# Antibody interface chemistry on a sigma-70 region 4 domain

The site on this RNA polymerase sigma-70 region 4 domain-containing protein, from Gammaproteobacteria, poses a mixed chemical problem. A binder must cover threonine-rich and hydrophobic helical surfaces while accommodating acidic and basic side chains close by. All structures and binding effects described here are computed rather than measured.

Target sequence: MKKSTRAEIDAQISALATGVTLTAQAIQQQKALSNATAKATWETLSRREKPVFVKSLRGDGYTQSEIGEMVGRSQSAISQYEKKYDSQNPKKDD

Starting antibody Fv: VH: EVQLVESGGGLVQPGGSLRLSCAASGYISFGVLIHWVRQAPGKGLEWVARVVLGIGIKSYNQKFKGRFTLSVDNSKNTAYLQMNSLRAEDTAVYYCAREYGSWWGQGTLVTVSS VL: DIQMTQSPSSLSASVGDRVTITCRSSQSIYDDDGYTQLHWYQQKPGKAPKLLIYTVSNLQSGVPSRFSGSGSGTDFTLTISSLQPEDFATYFCSQQYDDTDTFGQGTKVEIK

Predicted starting complex, target first:
């Protein structure tokens, strides 16, 4: 069985989109709860774990701006974490 | 809204093994971080380990090096703590908690005694 | 590991008293990311801990406003502005700055 992914989370939010005028509010509430969890996890990670978290989400298809929104940081802060990961894990053909 | 339920505690002899479970229920967002924290009778809190569900980042208190390991079943939103080579001083209530502790389970008692 | 030292280890107080508990880290826990991962918990006998304050000074949802947190660098304070009967408990701080989380040894607040 697949673990929860970005696509599965988006699909759960989309399934809540059926129905009356409260559907848009339900979608926004589910996105806010997802961001609150990501932010809480981010705030718990050590400084050495944060680059790994960023790189993992990048590999799952999230943009730096999307990660920034999730964890409450600017896109440029997320970019610096990704650069930190890359400097610590250089490509073999370097 | 996310609840954590620990299970798997019990009485075990010194040198034995036990696997604890921390099952998360309710709506689970991607990236939930689960801690294991223990508390010996009459004592304070001691951090054991943490894991990020889905991503698999794990960190351990080195005090337990080689004896305690984490694993995850993402399909069940469950973290496991495998405890090997148990000693009397491992007797404690074992809690799981989210992130910075926004939610704690009720704990599961592990007693290591002859 | 970063050691967290709480003071006092115990205290006796009356309802209505202002209570201050301190937590000192063995090194600065200020993160370059701008966060300080210092949290406060309340624990009553036979119960799991409950989060009061996260990241130094942020009050957790549902926690009464008589609880507040402050501090920076290595010195942190939990304050209860007017102690209530339900506040008699043990309080812990924790840090999550490095790869190993640590807790203070706890402060027991007892009725006088």
């Amino acid at each position: 069985m697949k673990k929860s992914t970005r696509a599965e989370i988006d699909a759960q939010i989309s399934a809540l989109a059926t129905g009356v005028t409260l559907t848009a509010q339900a979608i926004q509430q589910q996105k806010a709860l997802s961001n609150a969890t990501a932010k809480a996890t981010w705030e718990t990670l050590s400084r050495r774990e944060k680059p790994v978290f960023v790189k993992s989400l990048r590999g799952d298809g999230y943009t730096q701006s999307e990660i920034g929104e999730m964890v409450g940081r600017s896109q440029s802060a997320i970019s610096q974490y990704e650069k930190k990961y890359d400097s610590q894990n250089p490509k073999k053909d370097d | 809204e996310v609840q954590l339920v620990e299970s798997g505690g019990g009485l075990v002899q010194p040198g034995g093994s036990l696997r604890l479970s921390c099952a998360a229920s309710g709506y689970i967002s991607f990236g939930v971080l689960i801690h294991w924290v223990r508390q010996a009778p009459g004592k304070g809190l001691e951090w054991v380990a943490r894991v990020v569900l889905g991503i698999g980042i794990k960190s351990y208190n080195q005090k337990f090096k080689g004896r305690f390991t984490l694993s995850v079943d993402n399909s069940k939103n469950t973290a496991y703590l495998q405890m090997n080579s148990l000693r009397a001083e491992d007797t404690a209530v074992y809690y799981c908690a989210r992130e910075y502790g926004s939610w704690w389970g009720q704990g599961t008692l592990v007693t290591v005694s002859s | 590991d970063i050691q967290m030292t709480q003071s006092p280890s115990s205290l006796s107080a009356s309802v209505g008293d202002r209570v201050t508990i301190t937590c000192r880290s063995s090194q600065s826990i200020y993160d370059d990311d701008g966060y300080t991962q210092l949290h406060w918990y309340q624990q009553k006998p036979g119960k799991a801990p409950k989060l009061l304050i996260y990241t130094v000074s942020n009050l957790q949802s549902g926690v009464p406003s008589r609880f507040s947190g402050s501090g920076s660098g290595t010195d942190f304070t939990l304050t209860i502005s007017s102690l209530q009967p339900e506040d008699f408990a043990t309080y812990f701080c924790s840090q999550q700055y490095d790869d190993t989380d640590t807790f203070g040894q706890g402060t027991k607040v007892e009725i006088k």

Residues are numbered sequentially along each chain. Antibody residues are marked heavy or light, and all others belong to the target. Each design is compared with the current lead, initially the starting Fv.

## The helical face and its charged border

Heavy Ile55Gln with light Asp31Gln/Gln37His is expected to reduce affinity greatly. In the current lead, heavy Ile55 rests against Phe53, light Asp31 forms a salt bridge with Lys50, and light Gln37 hydrogen-bonds to the Glu43 backbone. The design has no reliable binding pose, and the three effects cannot be separated.

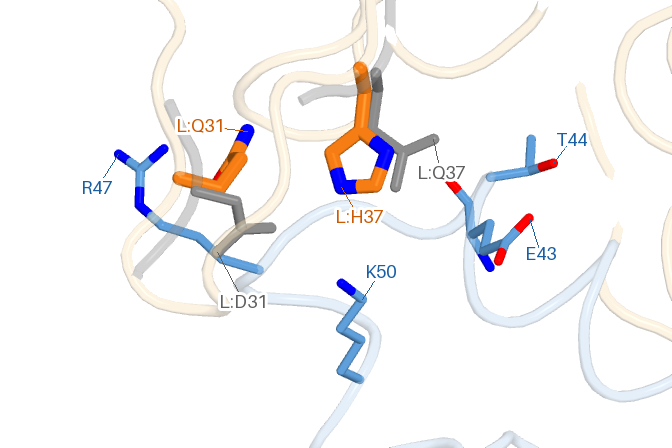
Light Asp31Gln/Gln37His is overlaid on the earlier pose near Glu43 and Lys50, with old side chains gray, new ones orange and target residues blue. Throughout, dashed lines are the polar contacts of just the one model drawn; the text counts only contacts that most of the models share.

Heavy Leu33Glu alone is expected to reduce affinity sharply. The leucine lies against Thr41, Thr44 and Leu45, whereas the mutant cannot be placed with confidence. Burying a carboxylate here probably costs hydration without supplying a charged partner.

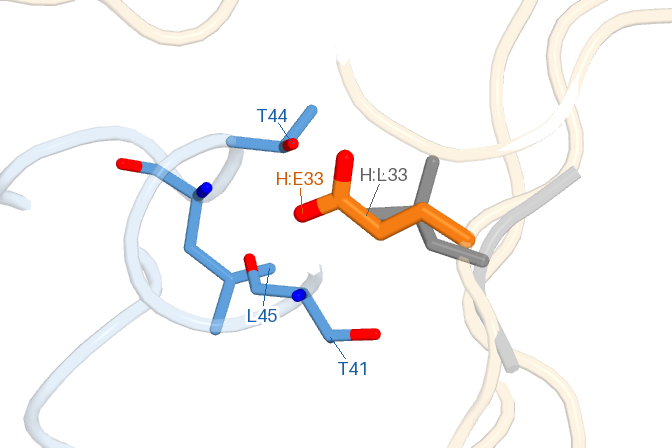
Heavy Leu33Glu is overlaid on the earlier pose beside Thr41, Thr44 and Leu45.

With heavy Phe30His, predicted affinity is essentially unchanged, and the current lead stays. Phenylalanine contacts Ile9 and Leu57, while histidine only grazes Thr37, suggesting that this hydrophobic contact contributes little.

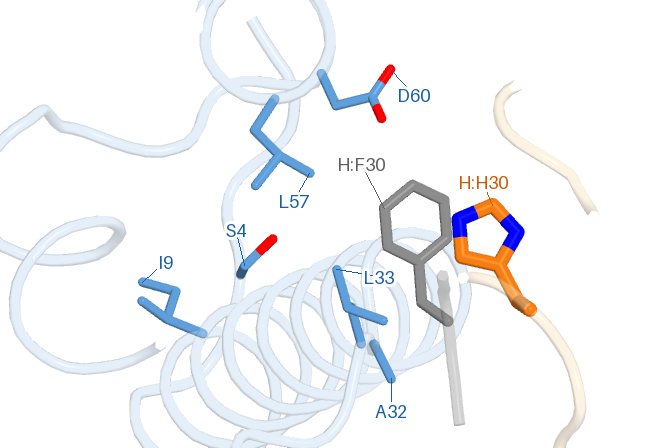
Heavy Phe30His is shown with target Ile9, Leu33 and Leu57.

A large reduction in affinity is expected from heavy Glu99Arg. Glutamate sits against Ala40 and Thr41, and arginine leaves the complex poorly defined. Greater length or reversed charge could be responsible, although no salt bridge to the target is at stake.

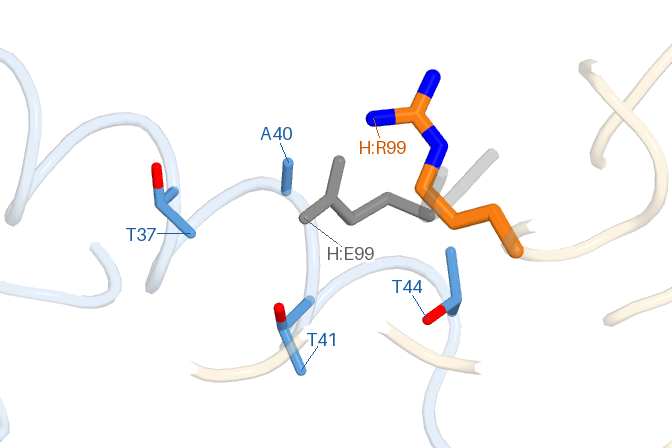
Heavy Glu99Arg is shown with Thr37, Ala40, Thr41 and Thr44.

Combining heavy Leu33Tyr/Arg50Leu with light Asp31Tyr is expected to reduce affinity severely. The mutations put a larger ring at the Thr41–Leu45 surface and remove the charges that pair heavy Arg50 with Glu49 and light Asp31 with Lys50. Any of these could account for the lack of a dependable pose.

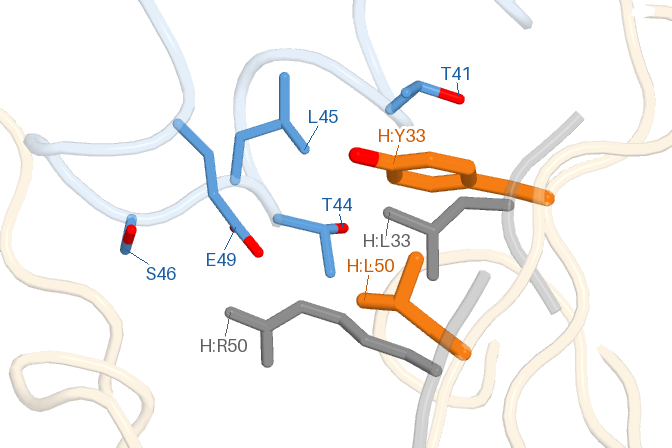
Heavy Leu33Tyr/Arg50Leu is overlaid on the earlier pose near Thr41, Leu45 and Glu49.

## Polar contacts at Thr37, Glu49 and Arg73

Heavy Ser29Glu/Arg98His is expected to reduce affinity. Heavy Glu29 trades the serine's contact with Ser34 for contacts with target Leu33 and Thr37, including a hydrogen bond to the latter. Heavy His98 loses the arginine's hydrogen bond to Thr37, and heavy Phe30 leaves Ile9. A new salt bridge from light Asp98 to Arg47 apparently fails to compensate.

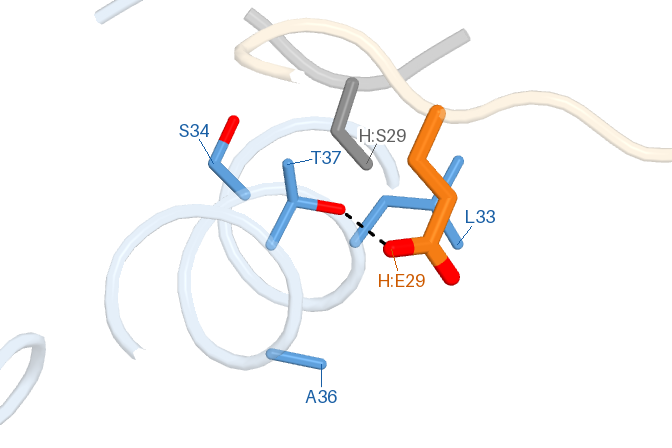
Heavy Ser29Glu is shown with target Leu33, Ser34 and Thr37.

For heavy Arg98Pro with light Asp33Ser, the expected reduction in affinity is large. Light Asp33 normally pairs with Lys50 and Arg73 and hydrogen-bonds to Trp42 and Tyr81, a network that neutral serine is unlikely to sustain. Proline removes the side chain bonded to Thr37 and may distort the heavy loop. No credible pose is available to test either explanation.

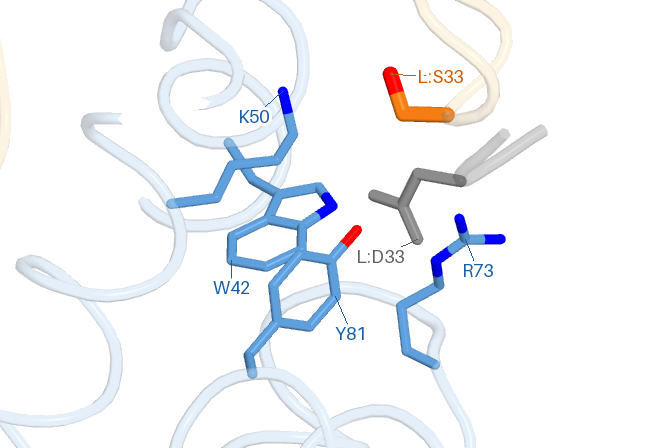
Light Asp33Ser is shown with Trp42, Lys50, Arg73 and Tyr81.

Heavy Arg50Trp with light Tyr35Phe is expected to reduce affinity greatly, and its binding geometry is uncertain. Tryptophan cannot replace the salt bridge to Glu49, while phenylalanine removes the hydroxyl from a ring lying against Trp42, Glu43 and Arg73. Neither effect is isolated.

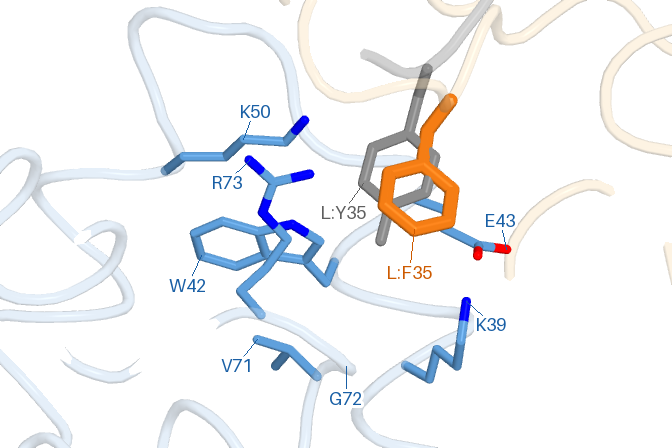
Light Tyr35Phe is overlaid on the earlier pose near Trp42, Glu43 and Arg73.

## The Phe53 patch and the Ser46–Arg48 loop

Reduced affinity is expected for heavy Gly31Tyr/Glu99Lys with light Asp99Val. Heavy Tyr31 keeps the backbone hydrogen bond to Thr41, bonds to Tyr62 and reaches a broad surface including Ile9, Phe53, Leu57 and Met70. However, heavy Lys99 loses the packing against Ala40 and Thr41, light Val99 gives up the hydrogen bond to Ser46, and light Asp33 loses its bond to Trp42. These losses may outweigh the added burial.

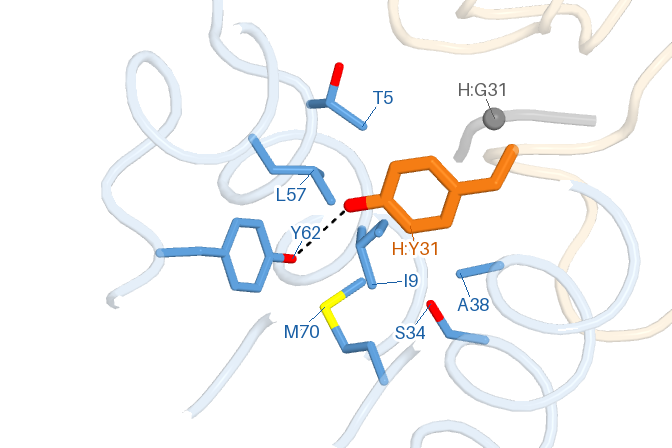
Heavy Gly31Tyr is shown with Ile9, Leu57, Tyr62 and Met70.

Heavy Phe30Tyr/Arg50Pro/Ile55Asp is expected to reduce affinity sharply. It adds a hydroxyl near Ile9, removes the cationic partner of Glu49 and puts a charge where isoleucine meets Phe53. The last two changes seem chemically costly, but the design yields no trustworthy pose.

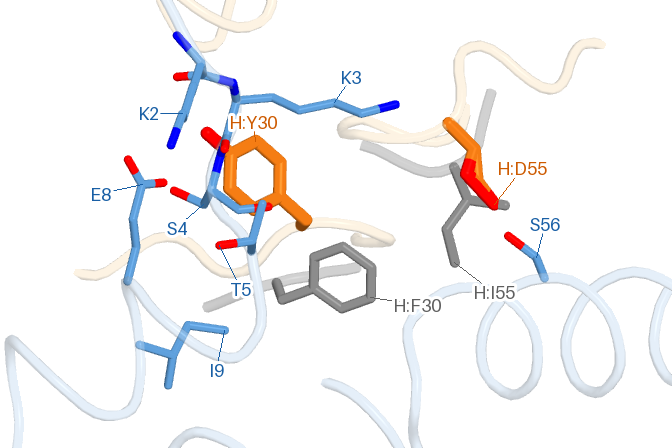
Heavy Phe30Tyr/Ile55Asp is overlaid on the earlier pose near Thr5, Glu8, Ile9 and Ser56.

Heavy Gly56Asp with light Tyr97Trp is expected to enhance affinity, and this design becomes the current lead. Like the tyrosine, light Trp97 lies against Arg47, and their hydrogen bond now runs between backbones. The broader indole may suit the arginine side chain better. Heavy Asp56 only brushes Val52, where glycine has no stable contact, but its contribution cannot be excluded.

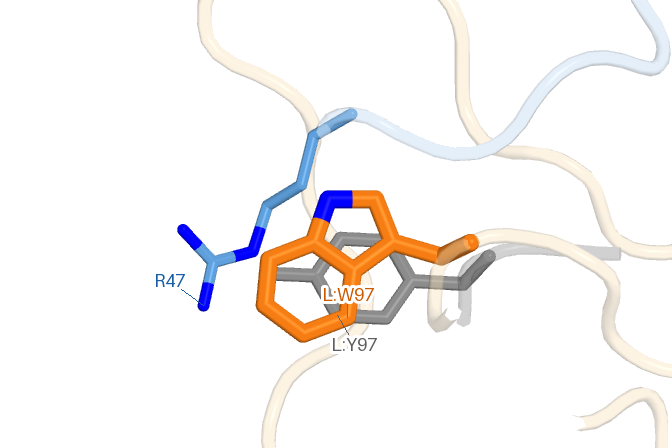
Light Tyr97Trp is shown with Arg47.

## The Thr37–Thr44 helix

Heavy Glu99Leu is expected to reduce affinity greatly. Glutamate touches Ala40 in the current lead, and leucine gives no well-defined complex. Because both leucine and arginine fare poorly, positive charge alone is an insufficient explanation. The target contacts do not reveal why glutamate matters so much.

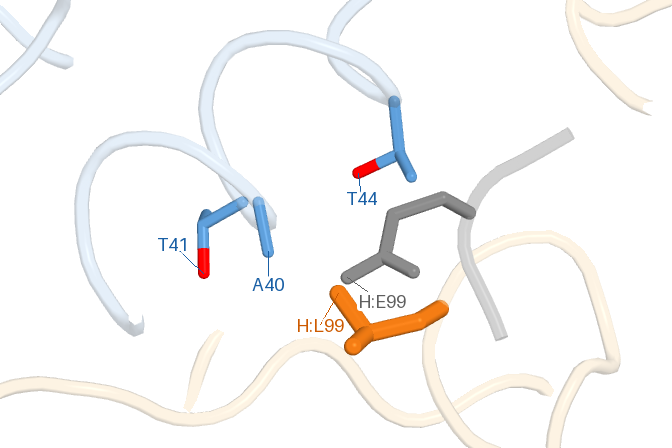
Heavy Glu99Leu is shown with Ala40, Thr41 and Thr44.

A steep reduction in affinity is expected when heavy Val32Thr/Leu33Pro accompanies light Tyr35Phe. Heavy Val32 and heavy Leu33 cover Thr37, Thr41, Thr44 and Leu45, while light Tyr35 meets Glu43. Proline may disrupt both packing and backbone shape, though the pose is unresolved and the mutations are confounded.

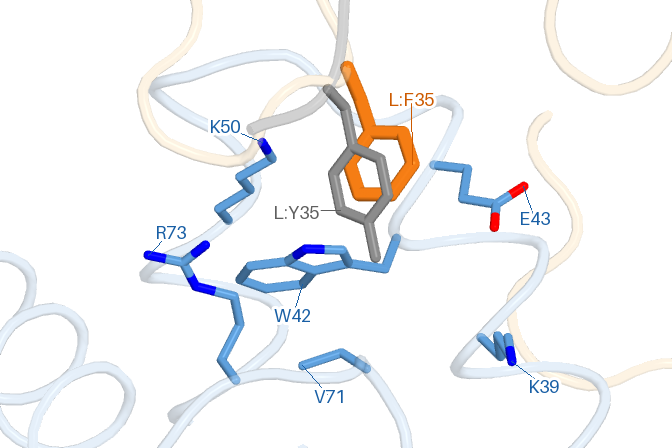
Light Tyr35Phe is shown with Lys39, Trp42, Glu43 and Arg73.

On its own, heavy Tyr100Arg is expected to enhance affinity, and it is carried forward. Tyrosine contacts Ala40 and makes a backbone hydrogen bond to Thr44. Arginine forms a salt bridge with Glu43, so the gain plausibly comes from giving that carboxylate a partner.

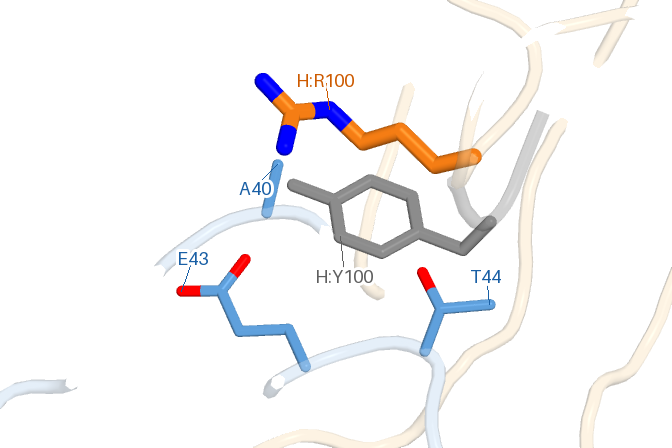
Heavy Tyr100Arg is shown with Ala40, Glu43 and Thr44.

## The surface around Phe53 and Leu57

Heavy Val32Asp/Ile55Leu/Glu99Gln is expected to reduce affinity severely. Heavy Asp32 and heavy Gln99 lose their respective contacts with Thr37 and Ala40, while heavy Leu55 retains Phe53 but not Ser56. Packing thins in several places, so no single mutation can be blamed.

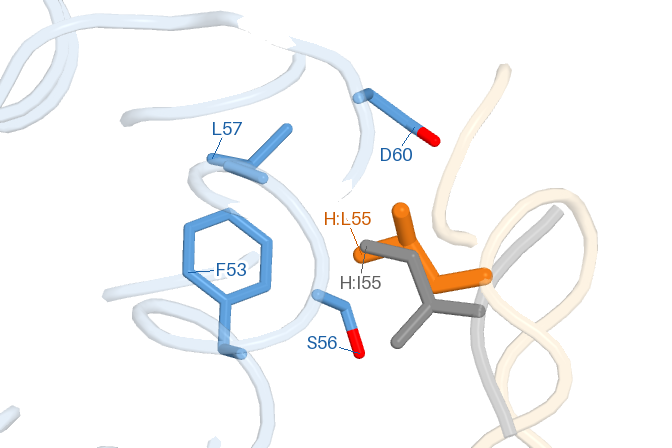
Heavy Ile55Leu is shown with Phe53, Ser56, Leu57 and Asp60.

Enhanced affinity is expected for heavy Gly31Leu with light Tyr35Asp/Gln96Thr, and all three mutations join the current lead. Heavy Leu31 preserves the backbone bond to Thr41 and adds packing against Phe53 and Leu57. Light Thr96 settles against Ser46, whereas glutamine only skims Thr44. Light Asp35 gives up the tyrosine's contacts with Lys39, Glu43 and Arg73.

Nearby, light Asp99 no longer sits close to the like-charged Glu49, and its hydrogen bond to Ser46 gives way to a backbone bond from light Asp98. Added hydrophobic burial and reduced repulsion may both contribute.

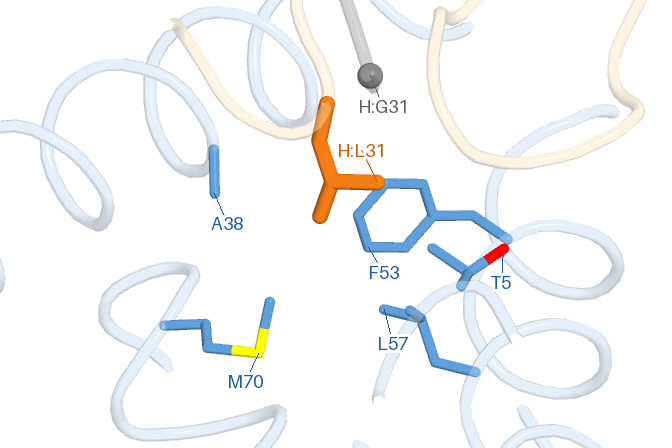
Heavy Gly31Leu is shown with Ala38, Phe53, Leu57 and Met70.

## The whole interface

The best design carries heavy Gly31Leu/Gly56Asp/Tyr100Arg and light Tyr35Asp/Gln96Thr/Tyr97Trp. Together, these mutations are expected to enhance affinity greatly over the starting Fv, and the interface is modelled with confidence.

Final sequence: VH: EVQLVESGGGLVQPGGSLRLSCAASGYISFLVLIHWVRQAPGKGLEWVARVVLGIDIKSYNQKFKGRFTLSVDNSKNTAYLQMNSLRAEDTAVYYCARERGSWWGQGTLVTVSS VL: DIQMTQSPSSLSASVGDRVTITCRSSQSIYDDDGDTQLHWYQQKPGKAPKLLIYTVSNLQSGVPSRFSGSGSGTDFTLTISSLQPEDFATYFCSQTWDDTDTFGQGTKVEIK

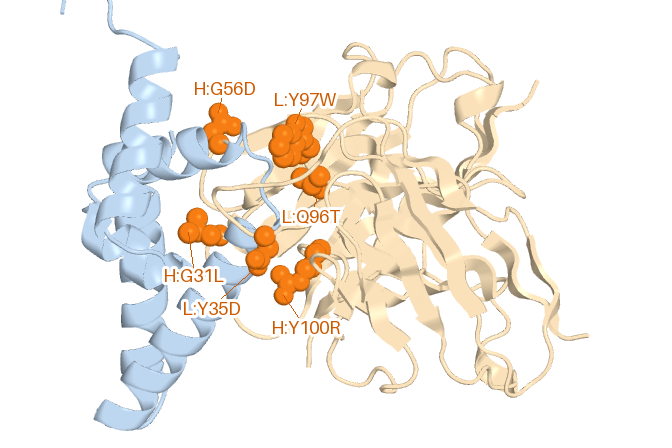
The final complex shows the target in pale blue, the antibody in pale orange and the mutated side chains as orange spheres.

The predictions favor an aliphatic center, with heavy Leu33 against Thr41, Thr44 and Leu45, heavy Val32 against Thr37, and heavy Leu31, Ile55 and Ile57 around Phe53. At its border they favor complementary charges: heavy Arg50 for Glu49, heavy Arg100 for Glu43 and light Asp99 for Arg48. An aromatic side chain at light position 97 suits Arg47, and light Asp33 keeps a backbone hydrogen bond to Arg73. Among the adopted mutations, only heavy Tyr100Arg has a predicted benefit shown in isolation.

Heavy position 30 tolerates histidine, and the light Tyr35 contacts can be lost in an improved design. The clearest changes to avoid are an acidic residue at heavy position 33 and replacement of heavy Glu99, despite its modest target contacts. Replacing heavy Arg50, Ile55 or Arg98, or light Asp31 or Asp33, is also disfavored, although that evidence comes only from combined mutations.